Mutating a minibinder against TusC

The target is the sulfurtransferase complex subunit TusC from Neptunomonas: MQQKKLLIILSRAPYGNAHSKDALDIALTAAAFEQEVALLFCEDACSILLNSQQPEKTGQKNLASICSALPMYDIETLYVEQRALKENGINASDLILPAHEVDQAAIASLIRESDIVLRF

The starting binder has 66 residues: PPFNVEEFYELADEFEEALEDGDEERLEELAAQIIILFSESGPDFGLDDEEREKFFYFVIRAIQYL

Backbone model:
């Protein structure tokens, strides 16, 4: 009945699976029903937010297009796992959308503060 | 376990009826069952695009009653 605070966690690379697309689709659906949505990109999923590496890859291009629509649905709270950026060699400046870098302590707080956590 | 599409359609029908009736107690009971179905089945549900869209709609509606 009431508005819920959702945390949607993506952990998989953008190729060859439906996990990340499912996560983004459910995030957009939740926002359409006026739920408060935050996205957390962990592990290999941080590569979903890259622009400059993938001009000719159609699959990653599709996910980037979906991510570009997030602000239009008032999904503006994006987090990225700090360790994931480091381990994948990604600079925060290379991301297609602004995202807050979070360490493990911050991630634990985000999970605790959320009403519902969905992991993909 | 594989996604039980028959259970989904039964829950969806009952949930829609409870919405029409304004039966919040029933909605809470059905919402719990929908979320259990979602949690036990995912992430790859084996659904076509229309079925996925409908299922995700009910998952989000169910969350509102938890």
């Amino acid at each position: 009945m009431q508005q819920k605070k959702l945390l949607i966690i993506l952990s998989r690379a953008p190729y060859g699976n439906a996990h990340s697309k499912d996560a983004l689709d459910i995030a957009l659906t939740a926002a359409a029903f006026e739920q408060e949505v935050a996205l957390l990109f962990c592990e290999d999923a941080c590569s979903i937010l890259l622009n400059s590496q993938q001009p000719e890859k159609t699959g990653q291009k599709n996910l980037a297009s979906i991510c570009s629509a997030l602000p239009m649905y008032d999904i503006e709270t994006l987090y990225v796992e700090q360790r994931a950026l480091k381990e994948n060699g990604i600079n925060a400046s290379d991301l297609i959308l602004p995202a807050h870098e979070v360490d493990q302590a911050a991630i634990a707080s985000l999970i605790r503060e959320s009403d519902i956590v969905l992991r993909f | 376990p594989p996604f039980n599409v028959e259970e989904f359609y039964e829950l969806a029908d009952e949930f829609e009826e409870a919405l029409e009736d304004g039966d919040e107690e029933r909605l809470e009971e059905l919402a719990a069952q929908i979320i259990i179905l979602f949690s036990e089945s995912g992430p790859d549900f084996g659904l076509d695009d229309e079925e996925r869209e409908k299922f995700f709609y009910f998952v989000i509606r169910a969350i509102q009653y938890l």

The site on the target combines a helical stretch from A18 to F33, the strand residues K4, L6 and I116 to F120, and the loop residues M1, R12 and Q35. The starting binder cannot be placed on the target with confidence. Every structure and outcome here is computed, and none has been checked by experiment.

1. Predicted binding after F38H+S39N is better than that of the running best, here the starting binder. A defined pose appears, with helix 2 against the target's C-terminal strand. Binder H38 rests on target L118 and F120 and hydrogen-bonds to the backbone of R119, while binder N39 bonds to the backbones of V117 and R119. Polar side chains that can satisfy exposed backbone groups plausibly fix the register, though the two mutations cannot be credited separately. Both are kept.

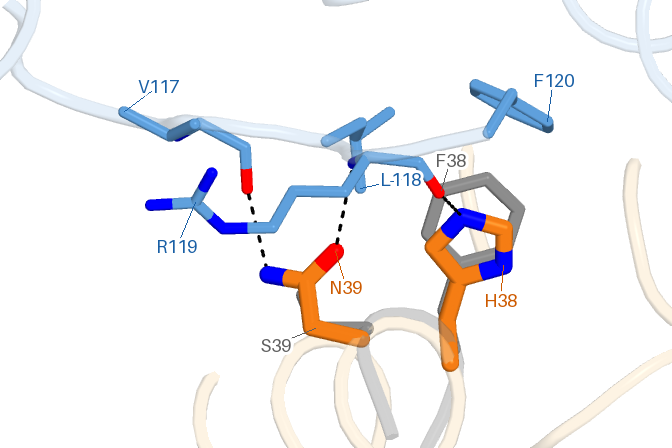
F38H+S39N beside target V117 to F120, with the old binder laid onto the new pose, old side chains gray, new ones orange and target residues blue. Throughout, dashed lines are the polar contacts of just the one model drawn; a bond that most other predictions lack is treated as absent in the text.

2. The P43A+R52Q variant is predicted to bind less tightly than the running best. Binder P43 lay against target R12, and binder R52 formed a salt bridge with target D22; without them the pose becomes uncertain. Losing the charge pair is a likely cost, but the proline may matter too. Neither mutation stays.

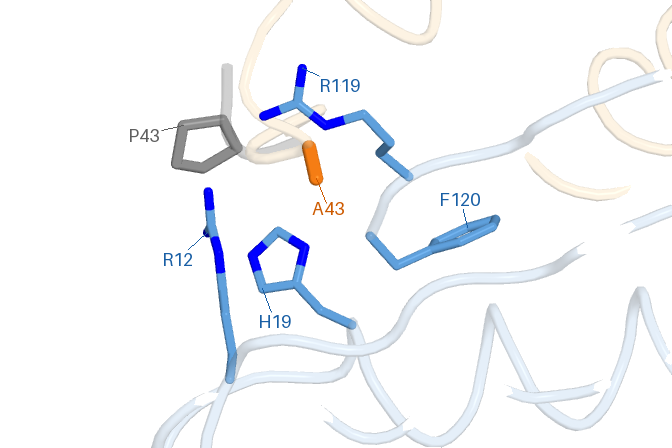
P43A with target R12, H19, R119 and F120.

3. For I63Y, modelled binding is much lower. Binder I63, on helix 3, nestled among target L6, Q35 and I116, and with tyrosine no reliable pose remains. I suspect this largely nonpolar spot cannot accommodate a long ring tipped with a hydroxyl. Isoleucine stays.

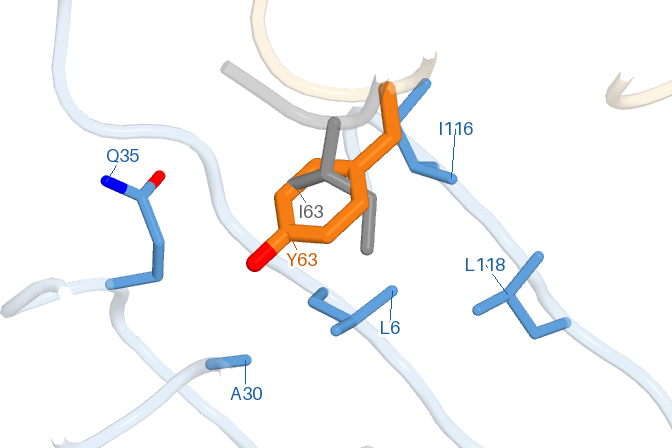
I63Y with target L6, Q35, I116 and L118.

4. Computed binding after F56K improves on the running best. The phenylalanine on helix 3 touched target D22, I26 and F120. Lysine gives up F120, keeps the other contacts and adds salt bridges to target D22 and D25. It seems well suited here, with an aliphatic stem for the isoleucine and a charged tip for the aspartates. K56 is carried forward.

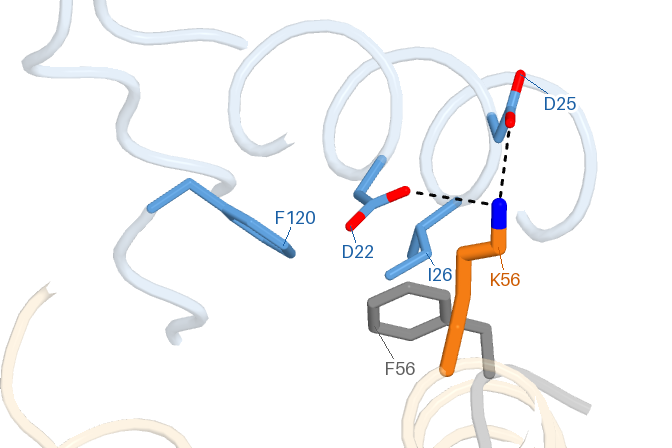
F56K with target D22, D25, I26 and F120.

5. The H38F+N39W+I63L variant is expected to bind far less tightly, and its placement is no longer trustworthy. Neither aromatic replacement can reproduce the bonds that binder H38 and N39 made to the target backbone, which is my preferred explanation. Binder I63, here lying on target L118, changes as well, so the blame is shared. All three are discarded.

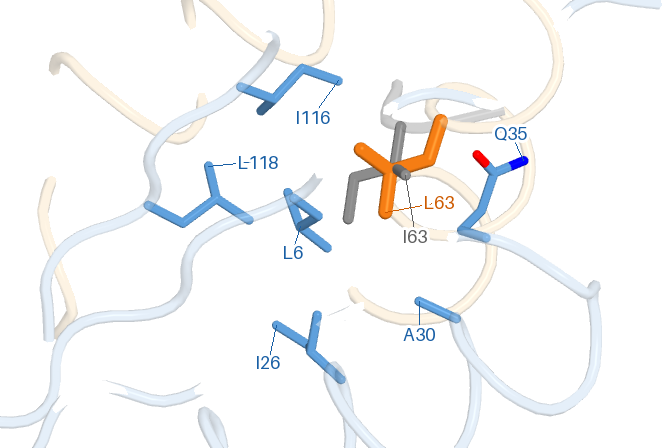
I63L with target L6, I26, I116 and L118.

6. For Q64I, predicted binding is lower. The glutamine on helix 3 only grazed target F33, whereas isoleucine sits firmly against it. That looks like a gain, so the contacts do not explain the result. Q64 remains.

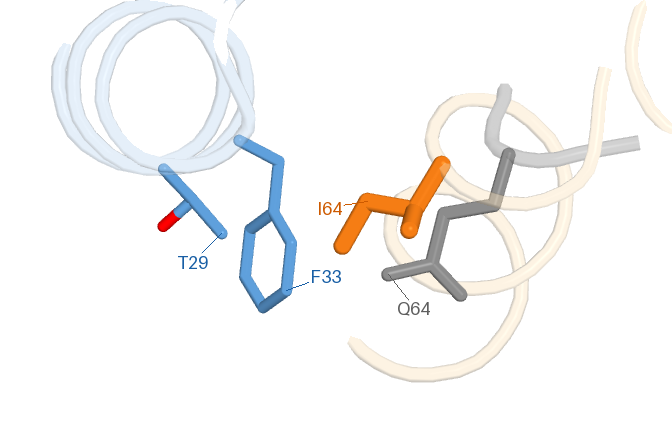
Q64I with target T29 and F33.

7. Modelled binding after R52L is far worse than that of the running best. Binder R52 now only brushes target A18, H19 and D22, yet replacing it alone costs the design its defined pose. Its positive charge near the acidic target helix may count for more than those light contacts suggest. The arginine stays.

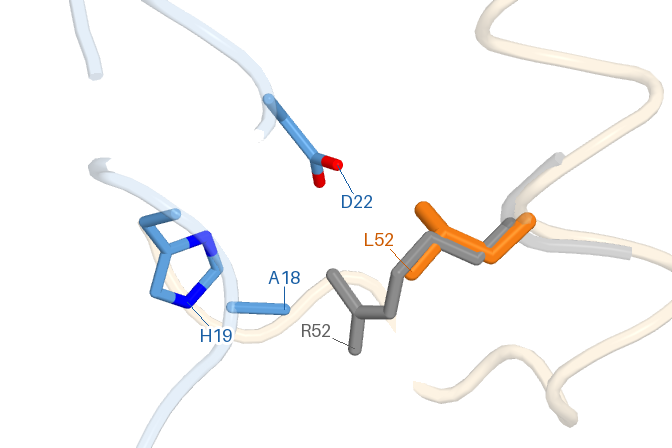
R52L with target A18, H19 and D22.

8. The I35L+R52Y+K56D variant is predicted to bind far less tightly, with no dependable pose. Binder I35, on helix 2, lay on target L118, and leucine alters its shape. More strikingly, helix 3 loses two positive charges, and an aspartate replaces the lysine that paired with target D22 and D25. Repulsion is a reasonable inference, and the set is dropped.

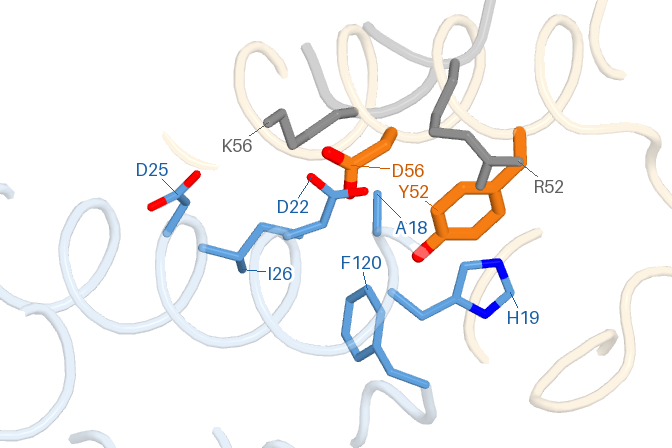
K56D+R52Y with target A18, H19, D22, D25 and I26.

9. For I35V+R52F+K56Y, computed binding is much lower, and again the binder cannot be placed. Valine shortens the side chain that met target L118, and neither ring can form salt bridges with target D22 or D25. No acid is introduced this time, so simply removing the positive charges may suffice. None is kept.

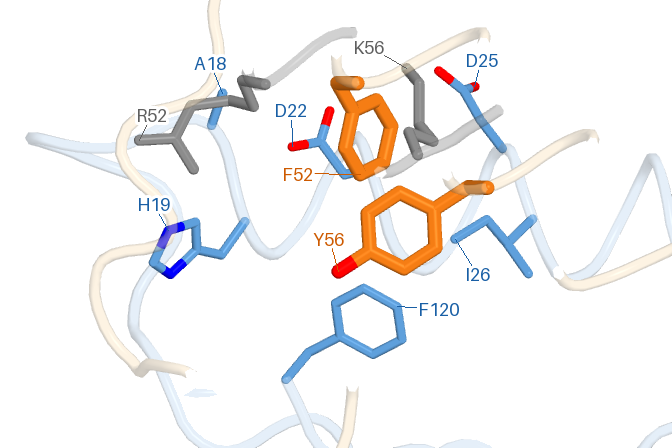
K56Y+R52F with target A18, H19, D22, D25 and I26.

10. Predicted binding after V59M+L66A is better than that of the running best. Binder V59, on helix 3, touched target L118; the longer methionine also reaches I26, spanning the target's strand and helix. At the binder's C-terminus, alanine retains leucine's contact with target I116 and gains a backbone hydrogen bond to target K4. Binder F55 also settles on target F120. Either mutation could be responsible, and both go forward.

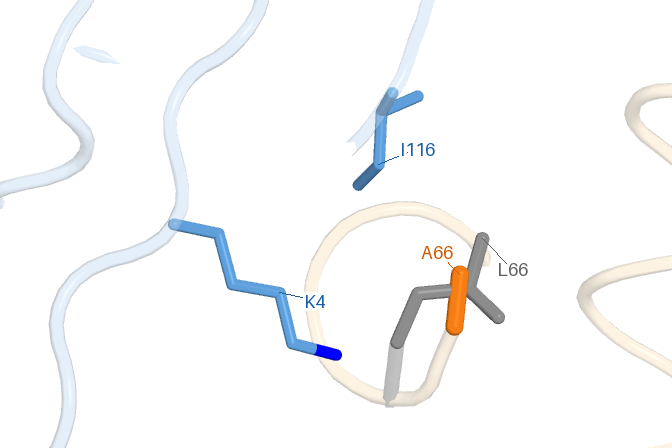
L66A with target K4 and I116.

11. The L27A+I60V+Q64L variant is expected to bind more tightly. Binder position 27 has no lasting target contact with either residue, and V60 covers target I26, T29 and F33 as isoleucine did. The clearest change is binder L64, which engages target F33 and Q35 and hydrogen-bonds through its backbone to K4, where glutamine made only glancing contacts. Binder I35 also gains target I116. Since Q64I fared worse, hydrophobicity alone is not the explanation; leucine's shape or the accompanying mutations may be. All three are kept.

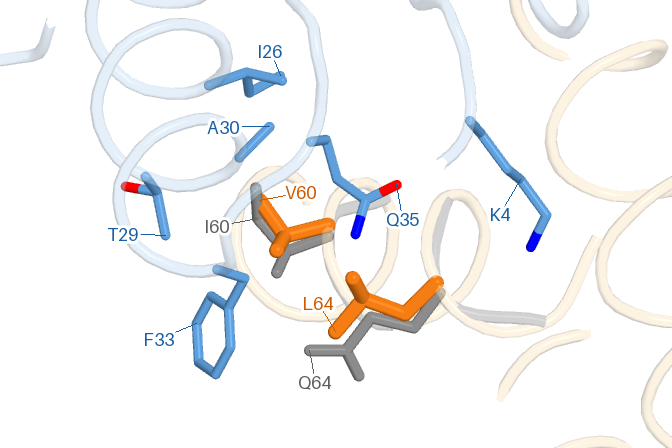
I60V+Q64L with target K4, I26, T29, F33 and Q35.

12. For D44F+F45L+F55Q, modelled binding is lower. In the binder's loop, F44 trades a backbone hydrogen bond to target H19 for packing on D22, and L45 loses a faint contact with target N17. On helix 3, Q55 no longer holds target F120. Binder P43 also leaves target R12, binder L64 loses its bond to K4, and binder E53 approaches the like charge of D25. These scattered losses seem to outweigh the new packing, and the set is rejected.

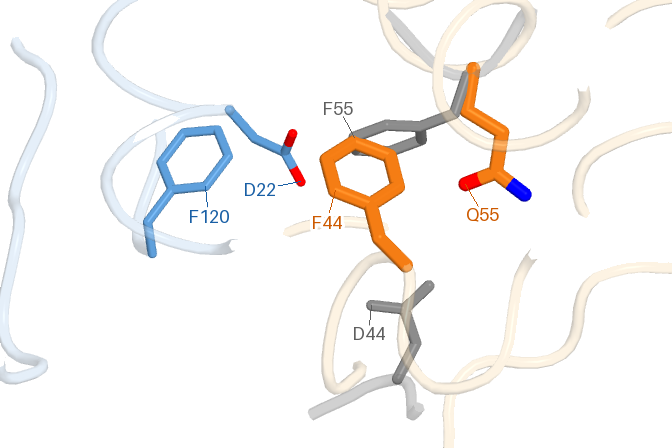
D44F+F55Q with target D22 and F120, the old binder laid onto the new pose.

13. Computed binding after E10R+F15L+A32K is better than that of the running best. These positions, on helices 1 and 2, make no sustained target contact before or after, so the interface offers no explanation. A less negative binder or altered internal packing might help, but that is conjecture. All three go forward.

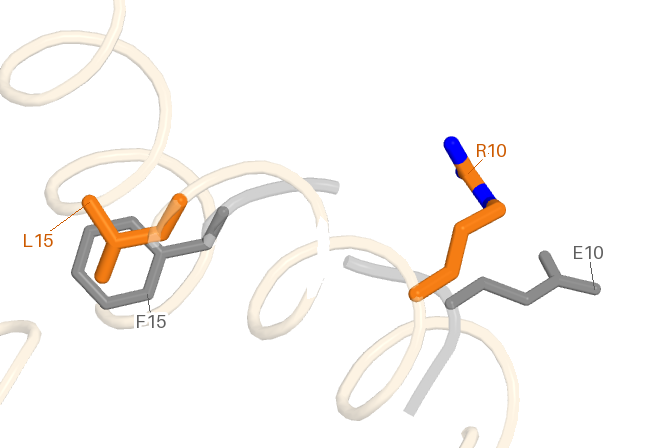
E10R+F15L, with no target residue close enough to be drawn.

14. The H38L+F55L variant is predicted to bind less tightly. Binder L38 lies on target L118 but lacks histidine's bond to the R119 backbone, and neither leucine holds target F120 as the rings did. Binder P43 and M59 take up F120 instead, while M59 leaves target L118, V60 leaves I26 and R52 leaves A18. Binder E53 again nears target D25. The rearranged packing apparently fails to compensate, so H38 and F55 stay.

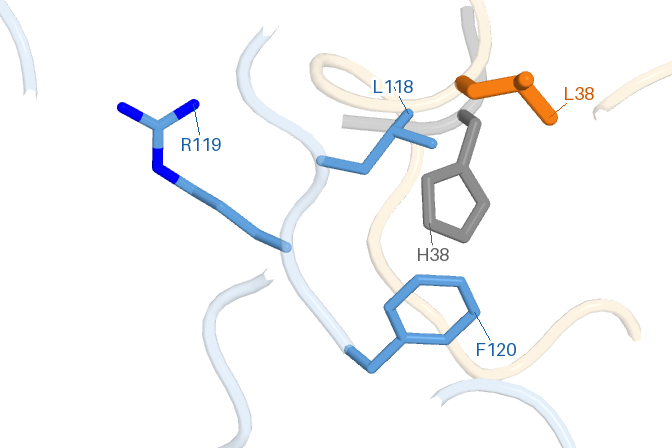
H38L with target L118, R119 and F120.

15. For I35V+M59R+I63R, expected binding is much lower, and no convincing pose survives. Together the original residues covered target L6, I26, I116 and L118. Two arginines on that nonpolar patch would probably bury charge without a partner, while valine trims the packing further. The mutations are discarded.

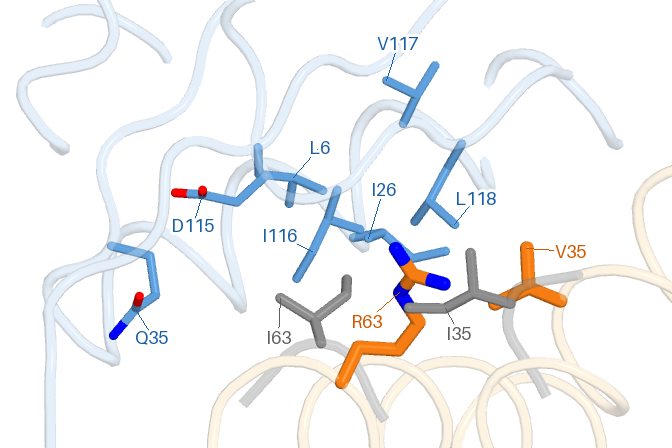
I63R+I35V with target L6, I26, I116 and L118.

16. Modelled binding after F45H+K56S+I63L is far worse than that of the running best. Binder L63 preserves isoleucine's contacts with target L6, I116 and L118, but H45 only skims target H19, where phenylalanine packed. Binder S56 escapes the like charge of target K21, yet loses the salt bridges to D22 and D25 and scarcely reaches I26. The lysine is the likeliest loss, although it is not isolated here. None is retained.

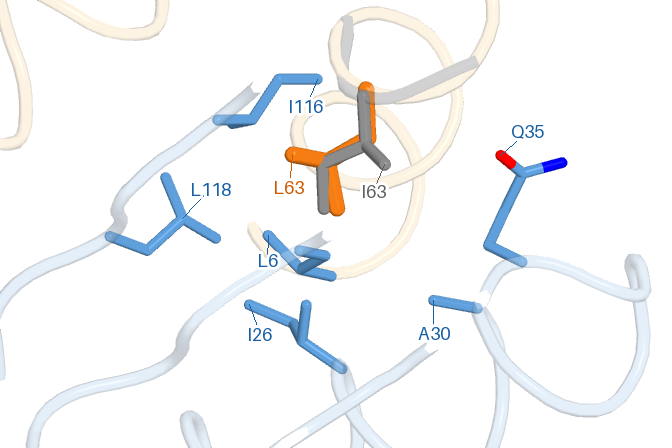
I63L with target L6, I26, I116 and L118.

17. The H38Q+L64E variant is predicted to bind far less tightly. Binder Q38 reproduces histidine's bond to the target R119 backbone and its contact with F120. Binder E64, however, abandons leucine's packing on target M1, F33 and Q35 for a slight touch on K4, and binder V60 slips off target I26. This points toward the glutamate without clearing the glutamine. Both are dropped.

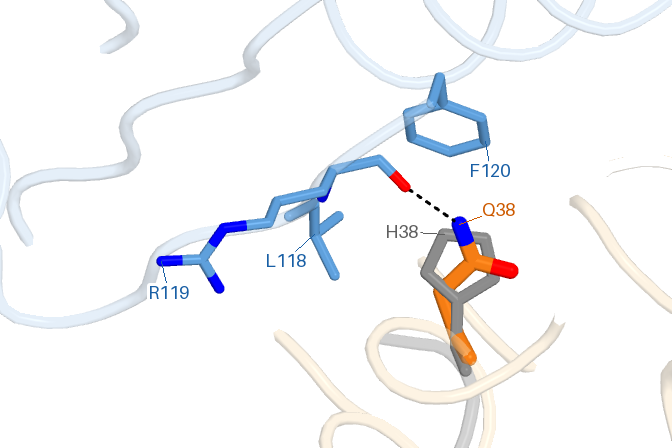
H38Q with target L118, R119 and F120.

18. For M59S+V60A, computed binding is much lower. Binder S59 keeps target I26 but loses L118, and A60 keeps only T29, giving up I26 and F33. Binder H38 picks up L118, apparently too little to offset the thinner hydrophobic center. M59 and V60 stay.

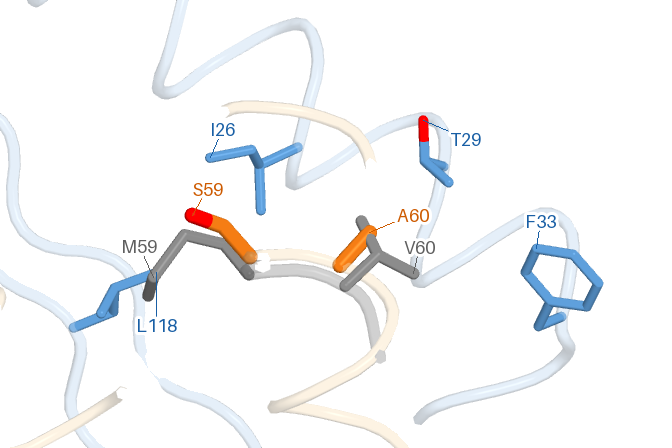
V60A+M59S with target I26, T29, F33 and L118.

19. Predicted binding after P1S+F45P is better than that of the running best. Binder position 1 stays clear of the target, and P45 gives up phenylalanine's packing on target H19. Binder F55 gains target D22, but binder K56 loses its salt bridge to that residue and binder D44 brings a like charge near it. The contacts do not account for the gain; proline may stiffen the loop. Both mutations are kept.

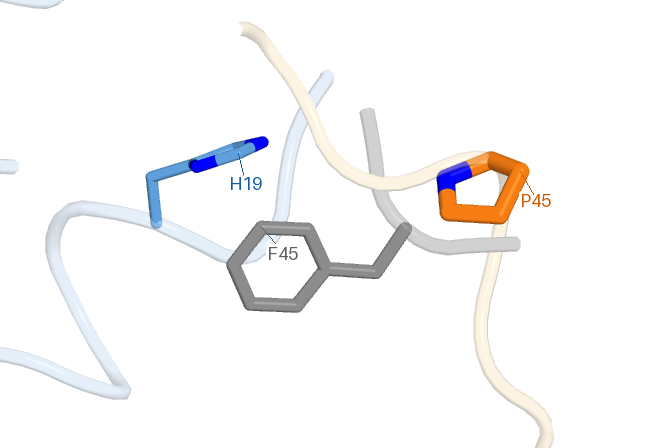
F45P with target H19.

Design 19 is the best overall, with a confidently modelled interface and predicted binding far better than at the start: SPFNVEEFYRLADELEEALEDGDEERAEELAKQIIILHNESGPDPGLDDEEREKFKYFMVRAILYA

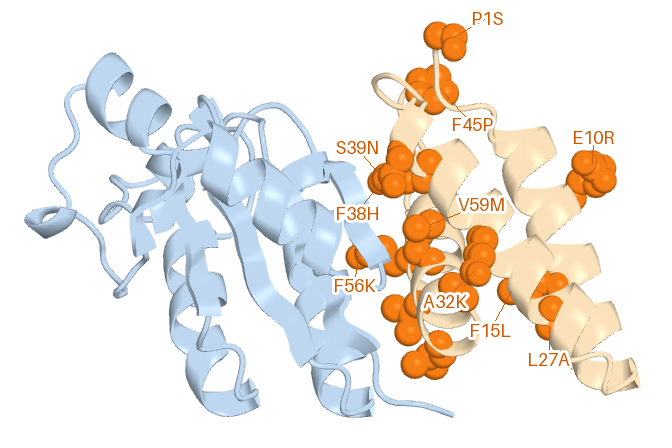
The final complex, with the target pale blue, the binder pale orange and side chains that differ from the start as orange spheres.

The predictions favor a binder that meets three kinds of surface on this target. Along the target's C-terminal strand, they favor polar side chains at binder positions 38 and 39, here histidine and asparagine, bonding to the V117 and R119 backbone. Designs with purely nonpolar replacements at 38 fare worse.

Over target L6, I26, F33, I116 and L118, they favor well-fitted aliphatic residues: binder I35, M59, V60, I63 and L64. Binder F55 covers target F120, P43 meets target R12, and the backbone of A66 reaches target K4. Fit matters, since tyrosine at 63 and isoleucine at 64 each lower predicted binding on their own. Designs that put charge at 59, 63 or 64, or shrink 59 and 60 together, do far worse.

Opposite target D22 and D25, the predictions favor long, positive side chains, binder R52 and K56, each supported by a single-mutation comparison. Neutral or acidic replacements there are best avoided. Most other preferences come from combined mutations and are correspondingly less certain.